The target is a GIY-YIG domain-containing protein, or possibly one domain of it, with this sequence: MANLHYFYVLLCRDQSLYGGYTTDLKRREQEHNKGIGAKYTRAQARRPVKLIYAECFETRSDAMRAEALFKQQTRAQKDQYLANQGVRVPYDRRYRSVMIDKRGAGDESTE

Its site is rich in positive charge. One patch runs from R13 and D14 in a loop to Q15 and S16 in a strand. Another, largely helical, spans K39 to R46, and R75, R93 and R94 add further basic side chains.

The binder is an antibody Fv, which starts as: VH: QITLKESGPTLVKPTQTLTLTCTFSGFSLATSYVLYSWIRQPPGKALEWLASIDMDDQKNYNPSLKSRLTVTKDTSKNQVVLTMTNMDPVDTATYYCARYLRGGFAYWGQGTLVTVSS VL: DIQMTQSPSSLSTSVGDRVTITCRASQDIPEHLAWYQQKPGKAPKLLIYDADTLQSGVASRFSGSGSGTDFTFTISSLQPEDVATYFCQQNFSTPFTFGQGTKLEIK

H: marks the heavy chain and L: the light chain, each numbered sequentially, while target residues have no prefix. All structures and binding changes here are computed predictions, not laboratory observations.

At the outset, the heavy chain covers R13 to Q15 and reaches R75 and R93, while the light chain lies against the helical patch. Each step mutates the working design, meaning the best variant so far, and is compared with it.

What does H:R102P do in CDR-H3? Computed binding goes down sharply. The arginine lies against Q15 and R75, and its backbone hydrogen-bonds to that of D14. Proline has no amide hydrogen and restricts the loop's shape, so it may disrupt that pairing, though the variant cannot be placed reliably on the target.

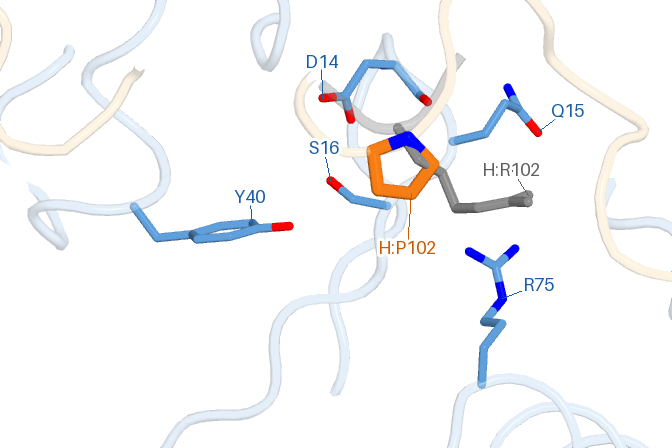
H:R102P near D14, Q15 and R75, with the old side chain in gray, the new one in orange and target residues in blue. These views use one predicted model apiece and draw its polar contacts as dashes; the text follows the consensus of the predictions, so the two can differ.

How does the pair H:D56G/L:S93K fare? It is predicted to bind far worse. Glycine removes the CDR-H2 carboxylate that forms a salt bridge with R93, and lysine brings positive charge to a CDR-L3 position that only grazes Q44. Either could hurt at so basic a site, but the new pose is uncertain.

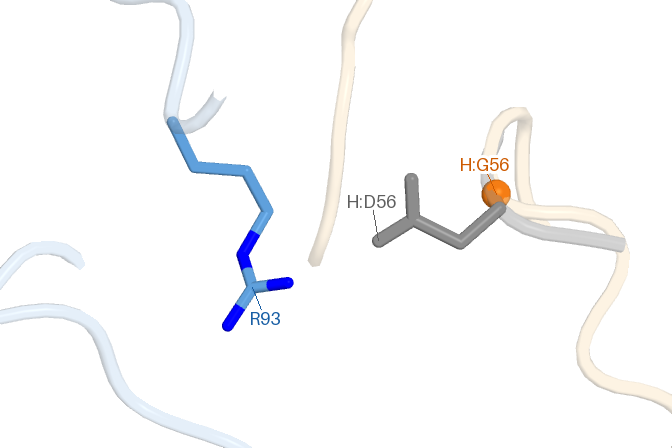
H:D56G beside R93, with the variant overlaid on the earlier design's pose.

What follows from H:V34N/H:D54Y? Computed binding drops a long way. H:V34 makes no steady contact, whereas H:D54 forms a salt bridge with R13. Trading that acid for a bulky neutral ring is the likelier cause, although the mutations come together and yield no dependable structure.

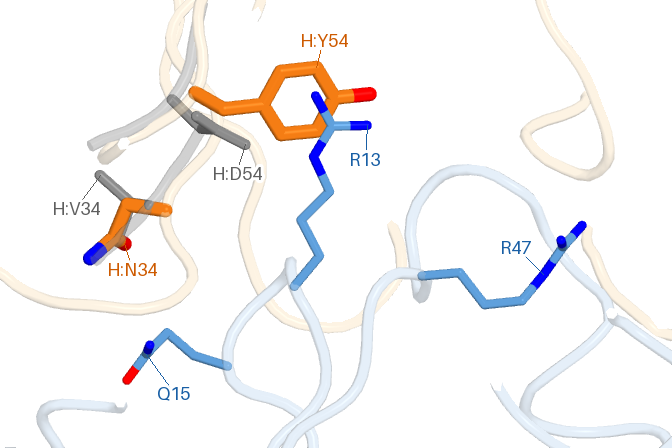
H:V34N/H:D54Y laid onto the earlier pose, near R13, Q15 and R47.

Does an added acid, H:A30D, suit CDR-H1? No, this variant is predicted to bind much worse. The alanine has no consistent contact in the working design, and the variant has no trustworthy pose, so contacts do not explain the result. A basic target evidently need not favor an acid at every position.

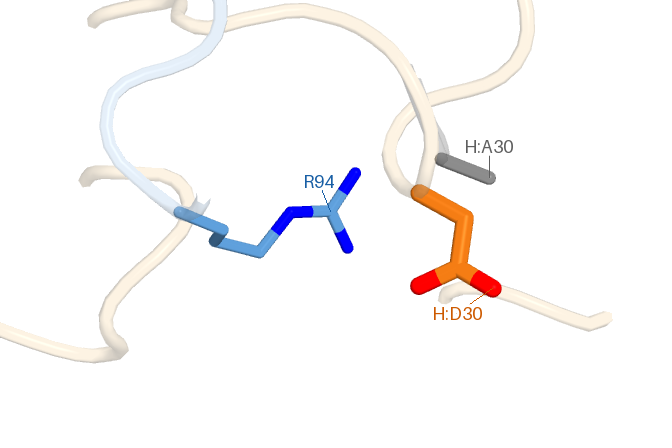
H:A30D shown with R94.

What if H:L101A shortens a side chain in CDR-H3? Computed binding falls steeply. Leucine rests against Q15, and a methyl group is probably too small to fill that space or support the loop. The variant's placement is too uncertain to confirm this.

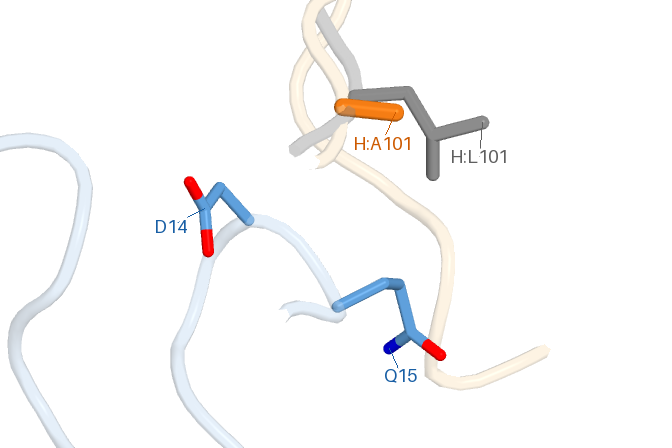
H:L101A next to D14 and Q15.

How does CDR-L1 take L:P30D? Computed binding goes up, and this variant becomes the working design. Aspartate keeps the contact that proline makes with K39 and adds a salt bridge with R42, so the gain plausibly comes from giving an acid a specific partner. Elsewhere, H:V34 meets Q15 and L:F92 loses touch with A43.

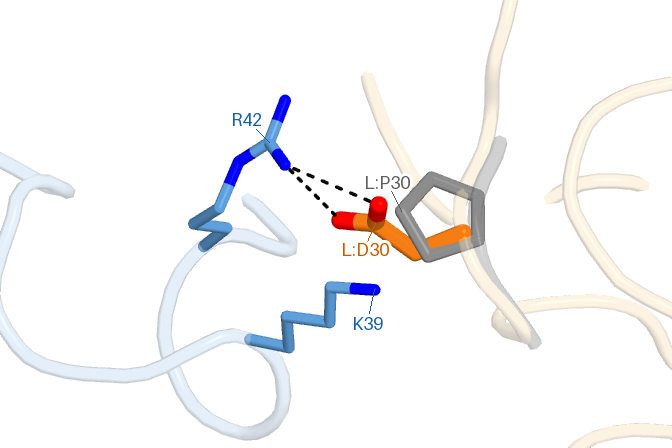
L:P30D with K39 and R42.

What comes of a larger side chain in CDR-H2, H:M55W? The design is predicted to bind worse. Methionine only brushes R94, and tryptophan does little more, skimming D92 and R94. The ring seems to find no pocket, though such faint contacts leave the decline unexplained.

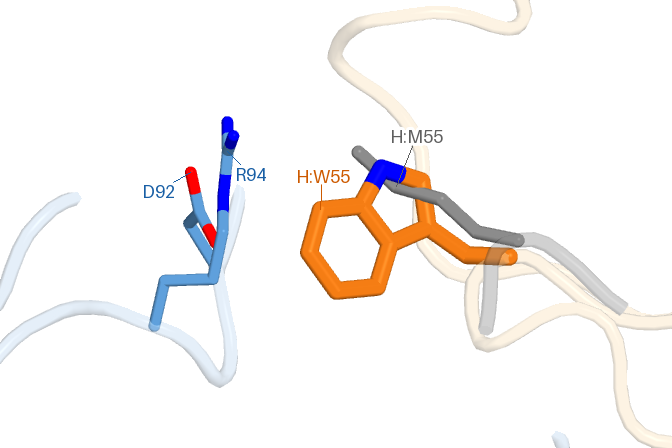
H:M55W near D92 and R94.

Where does H:L101Y/L:N91A lead? It is predicted to bind better, and both mutations carry forward. Tyrosine lies against Q15 as leucine does, while alanine keeps a faint contact with A43 and gives up asparagine's with Q44 and A45. L:T94 now packs against Q44, but packing is lost between H:V34 and Q15, H:L35 and R13, and L:S93 and Q44. The loops may settle more comfortably, but neither mutation can be credited alone.

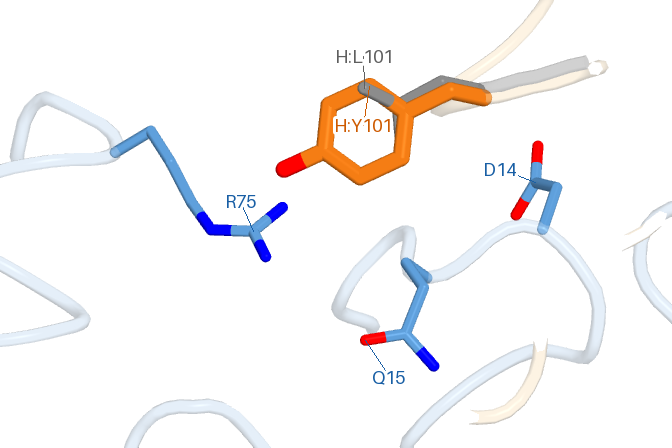
H:L101Y among D14, Q15 and R75.

What happens when L:H32F/L:F92Y changes two rings in the light chain? Computed binding goes down. Phenylalanine at L:32 keeps the packing against Y40 and A43 and reaches R42, but cannot make histidine's hydrogen bond to the K39 backbone. Tyrosine at L:92 retains the backbone bond to Q44 while losing contact with R42. A new salt bridge from L:E31 to K39 apparently fails to compensate.

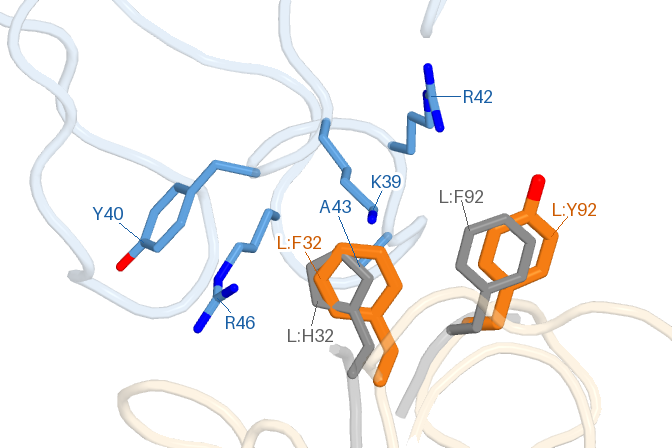
L:H32F/L:F92Y with K39, Y40, R42 and A43.

How does H:N60R play out in CDR-H2? This variant is predicted to bind far worse. Asparagine hydrogen-bonds to R13, whereas arginine loses that bond and sets its own positive charge beside R13. Repulsion in place of a favorable polar contact is the likely reason, despite new packing from H:L35 onto R13.

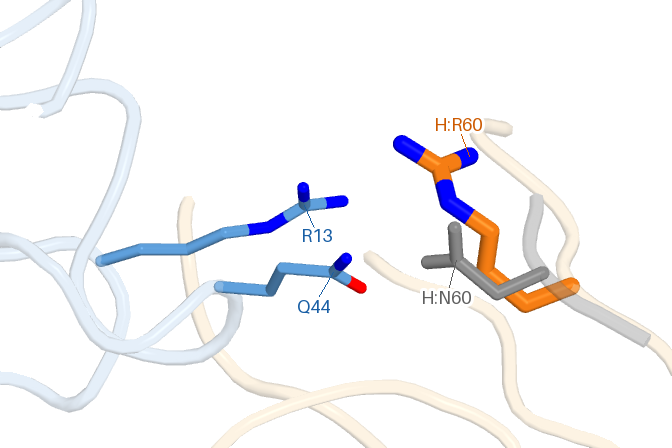
H:N60R alongside R13 and Q44.

What is the effect of H:G103S/L:D30F? Computed binding goes down a great deal. The glycine's backbone hydrogen-bonds to D14, and adding a side chain may crowd or reshape that part of CDR-H3. Phenylalanine also removes the acid paired with R42. Without a reliable pose or separate variants, the two effects cannot be untangled.

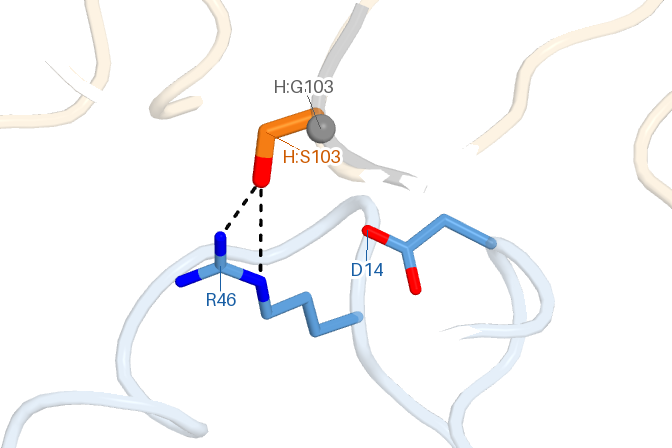
H:G103S near D14 and R46.

How does CDR-H3 respond to H:Y100T/H:R102E? The pair is predicted to bind much worse. Glutamate keeps the backbone bond to D14, touches S16 and turns a like-charge encounter with R75 into a salt bridge. Threonine, however, reaches only D14, where tyrosine also covers A45, and L:T94 stops packing against Q44. The lost packing may outweigh the charge match, but glutamate's own effect is not isolated.

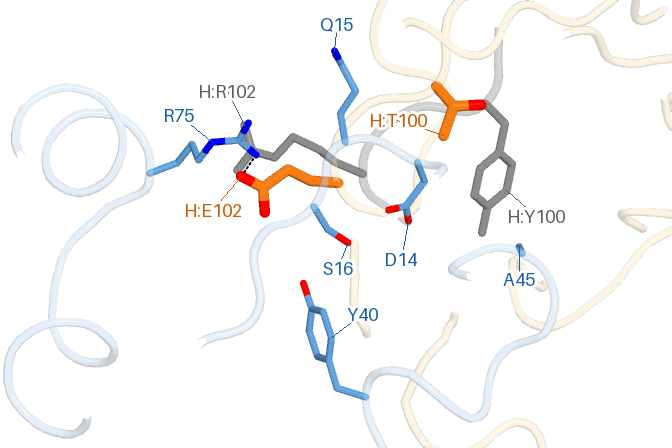
H:Y100T/H:R102E with D14, S16, A45 and R75.

And what of H:Y101R? Computed binding again goes far down. Tyrosine's packing against Q15 disappears, and the arginine sits near the similarly charged R75, although H:Y33 gains contacts with D92 and R93. Together with the alanine variant, this suggests that H:101 needs a large, uncharged side chain.

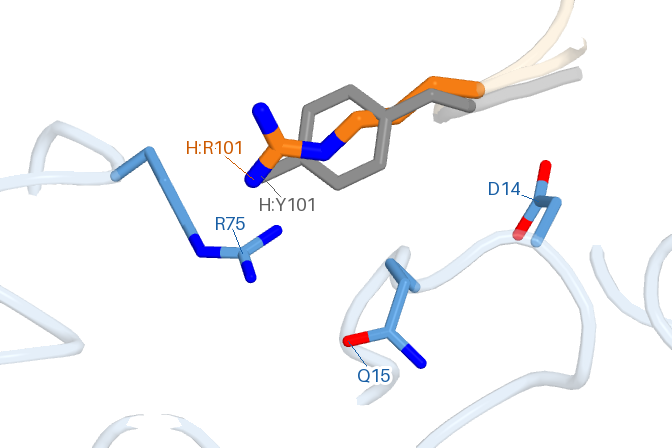
H:Y101R beside D14, Q15 and R75.

Which way does H:N60D/L:H32F move the design? It is predicted to bind worse. Aspartate converts the hydrogen bond with R13 into a salt bridge, while phenylalanine again loses the bond to the K39 backbone as L:E31 pairs with K39. Both variants containing L:H32F decline, which casts suspicion on that mutation and leaves the value of H:N60D open.

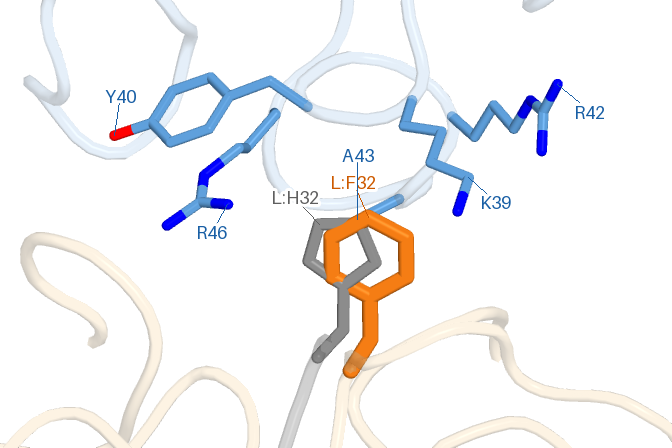
L:H32F near K39, Y40, R42 and A43.

Does the extra methyl group of L:S93T matter? Computed binding stays about the same, and the working design keeps its serine. Threonine hydrogen-bonds to Q44, which serine scarcely reaches, and H:Y33 gains a hydrogen bond to R93. Such bonds may bring little net benefit when they merely replace bonds to water.

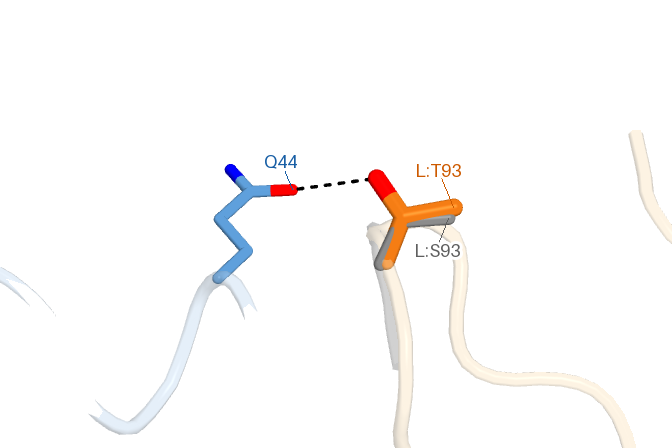
L:S93T next to Q44.

What results from combining H:R102P/L:S93E? The variant is predicted to bind far worse. Proline loses the backbone bond to D14 and the packing against R75, leaving only glancing contacts with D14 and S16. Glutamate, like serine, hardly engages Q44. Since H:R102P alone also causes a large drop, it is the probable cause here.

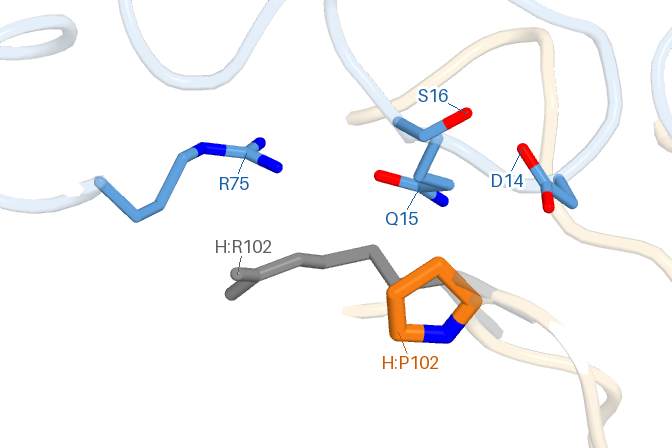
H:R102P with D14, Q15, S16 and R75.

What does L:F92L/L:T94Y do in CDR-L3? Computed binding goes up, and both mutations join the working design. Leucine preserves phenylalanine's packing against R42 and backbone bond to Q44. Tyrosine gives up threonine's side-chain hydrogen bond to Q44 but keeps the backbone bond and packing there, and it also covers A45 and hydrogen-bonds to R13. Nearby, L:D30 settles against R42 and L:S93 against Q44. Tyrosine's reach across both patches is a plausible explanation, though leucine may contribute too.

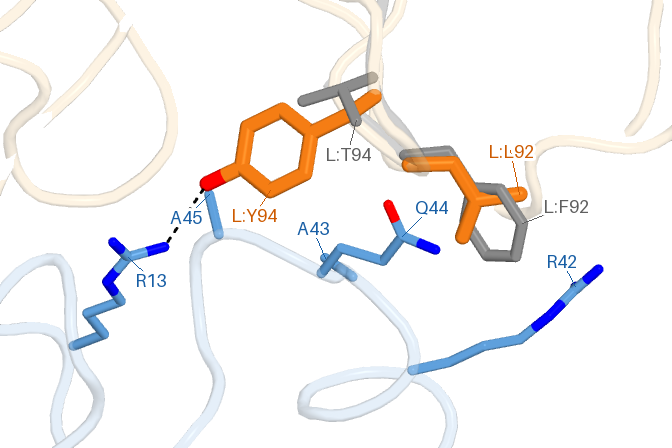
L:F92L/L:T94Y with R13, R42, Q44 and A45.

How does H:R102Y/L:L92F compare? It is predicted to bind worse. Tyrosine holds the backbone bond to D14, lies against Q15, S16 and R75, and hydrogen-bonds to R75, while the restored phenylalanine makes the same contacts as leucine. These local contacts do not explain the decline. Packing lost elsewhere, between H:D54 and R13 and between L:D30 and R42, may play a part.

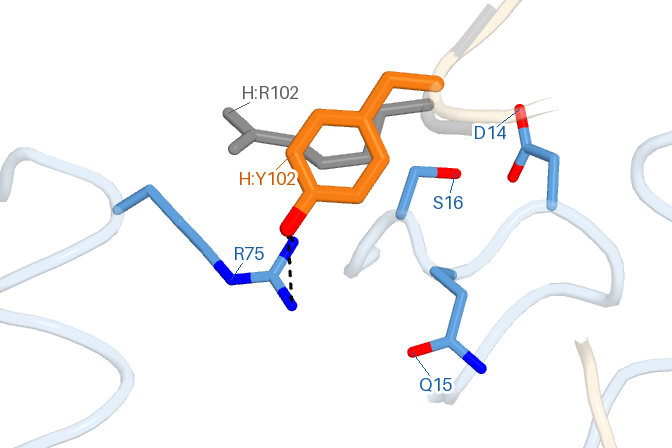
H:R102Y among D14, Q15, S16 and R75.

The best design overall carries H:L101Y/L:P30D/L:N91A/L:F92L/L:T94Y. Its interface is modelled with confidence, and it is predicted to bind far better than the start. Its sequence is: VH: QITLKESGPTLVKPTQTLTLTCTFSGFSLATSYVLYSWIRQPPGKALEWLASIDMDDQKNYNPSLKSRLTVTKDTSKNQVVLTMTNMDPVDTATYYCARYYRGGFAYWGQGTLVTVSS VL: DIQMTQSPSSLSTSVGDRVTITCRASQDIDEHLAWYQQKPGKAPKLLIYDADTLQSGVASRFSGSGSGTDFTFTISSLQPEDVATYFCQQALSYPFTFGQGTKLEIK

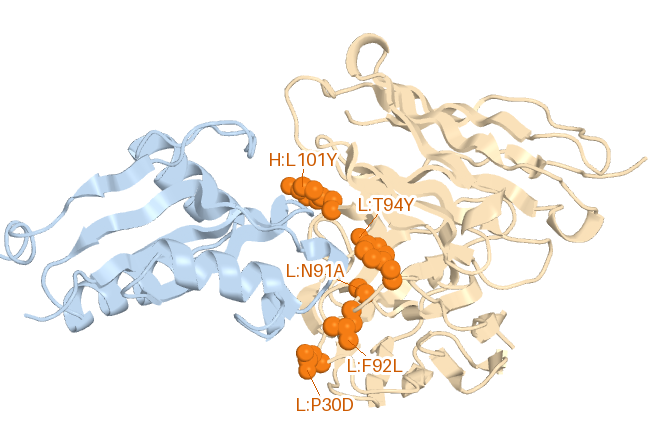
The whole final complex, with the target in pale blue, the binder in pale orange and side chains that differ from the start as orange spheres.

Against this target, the predictions favor acids placed where each meets a particular arginine: H:D54 with R13, H:D56 with R93, L:D30 with R42 and L:D50 with R46. Hydrogen-bonding side chains complement them, notably H:N60 at R13 and L:H32 at the K39 backbone.

They also favor a CDR-H3 whose backbone holds D14 through H:R102 and H:G103, with an aromatic ring at H:100 over D14 and A45 and a large neutral residue at H:101 against Q15. The preferred CDR-L3 holds Q44 through its backbone, with leucine at L:92 against R42 and tyrosine at L:94 spanning A45 and R13. Alanine fits at L:91, at least alongside H:Y101.

The predictions argue against proline at H:102, arginine at H:60 or H:101, alanine at H:101, tryptophan at H:55 and aspartate at H:30. Paired mutations also caution against removing the salt-bridging acids or replacing L:H32 with phenylalanine. A new salt bridge or hydrogen bond does not ensure better computed binding, and it seems most useful when the existing backbone bonds and main packing contacts survive.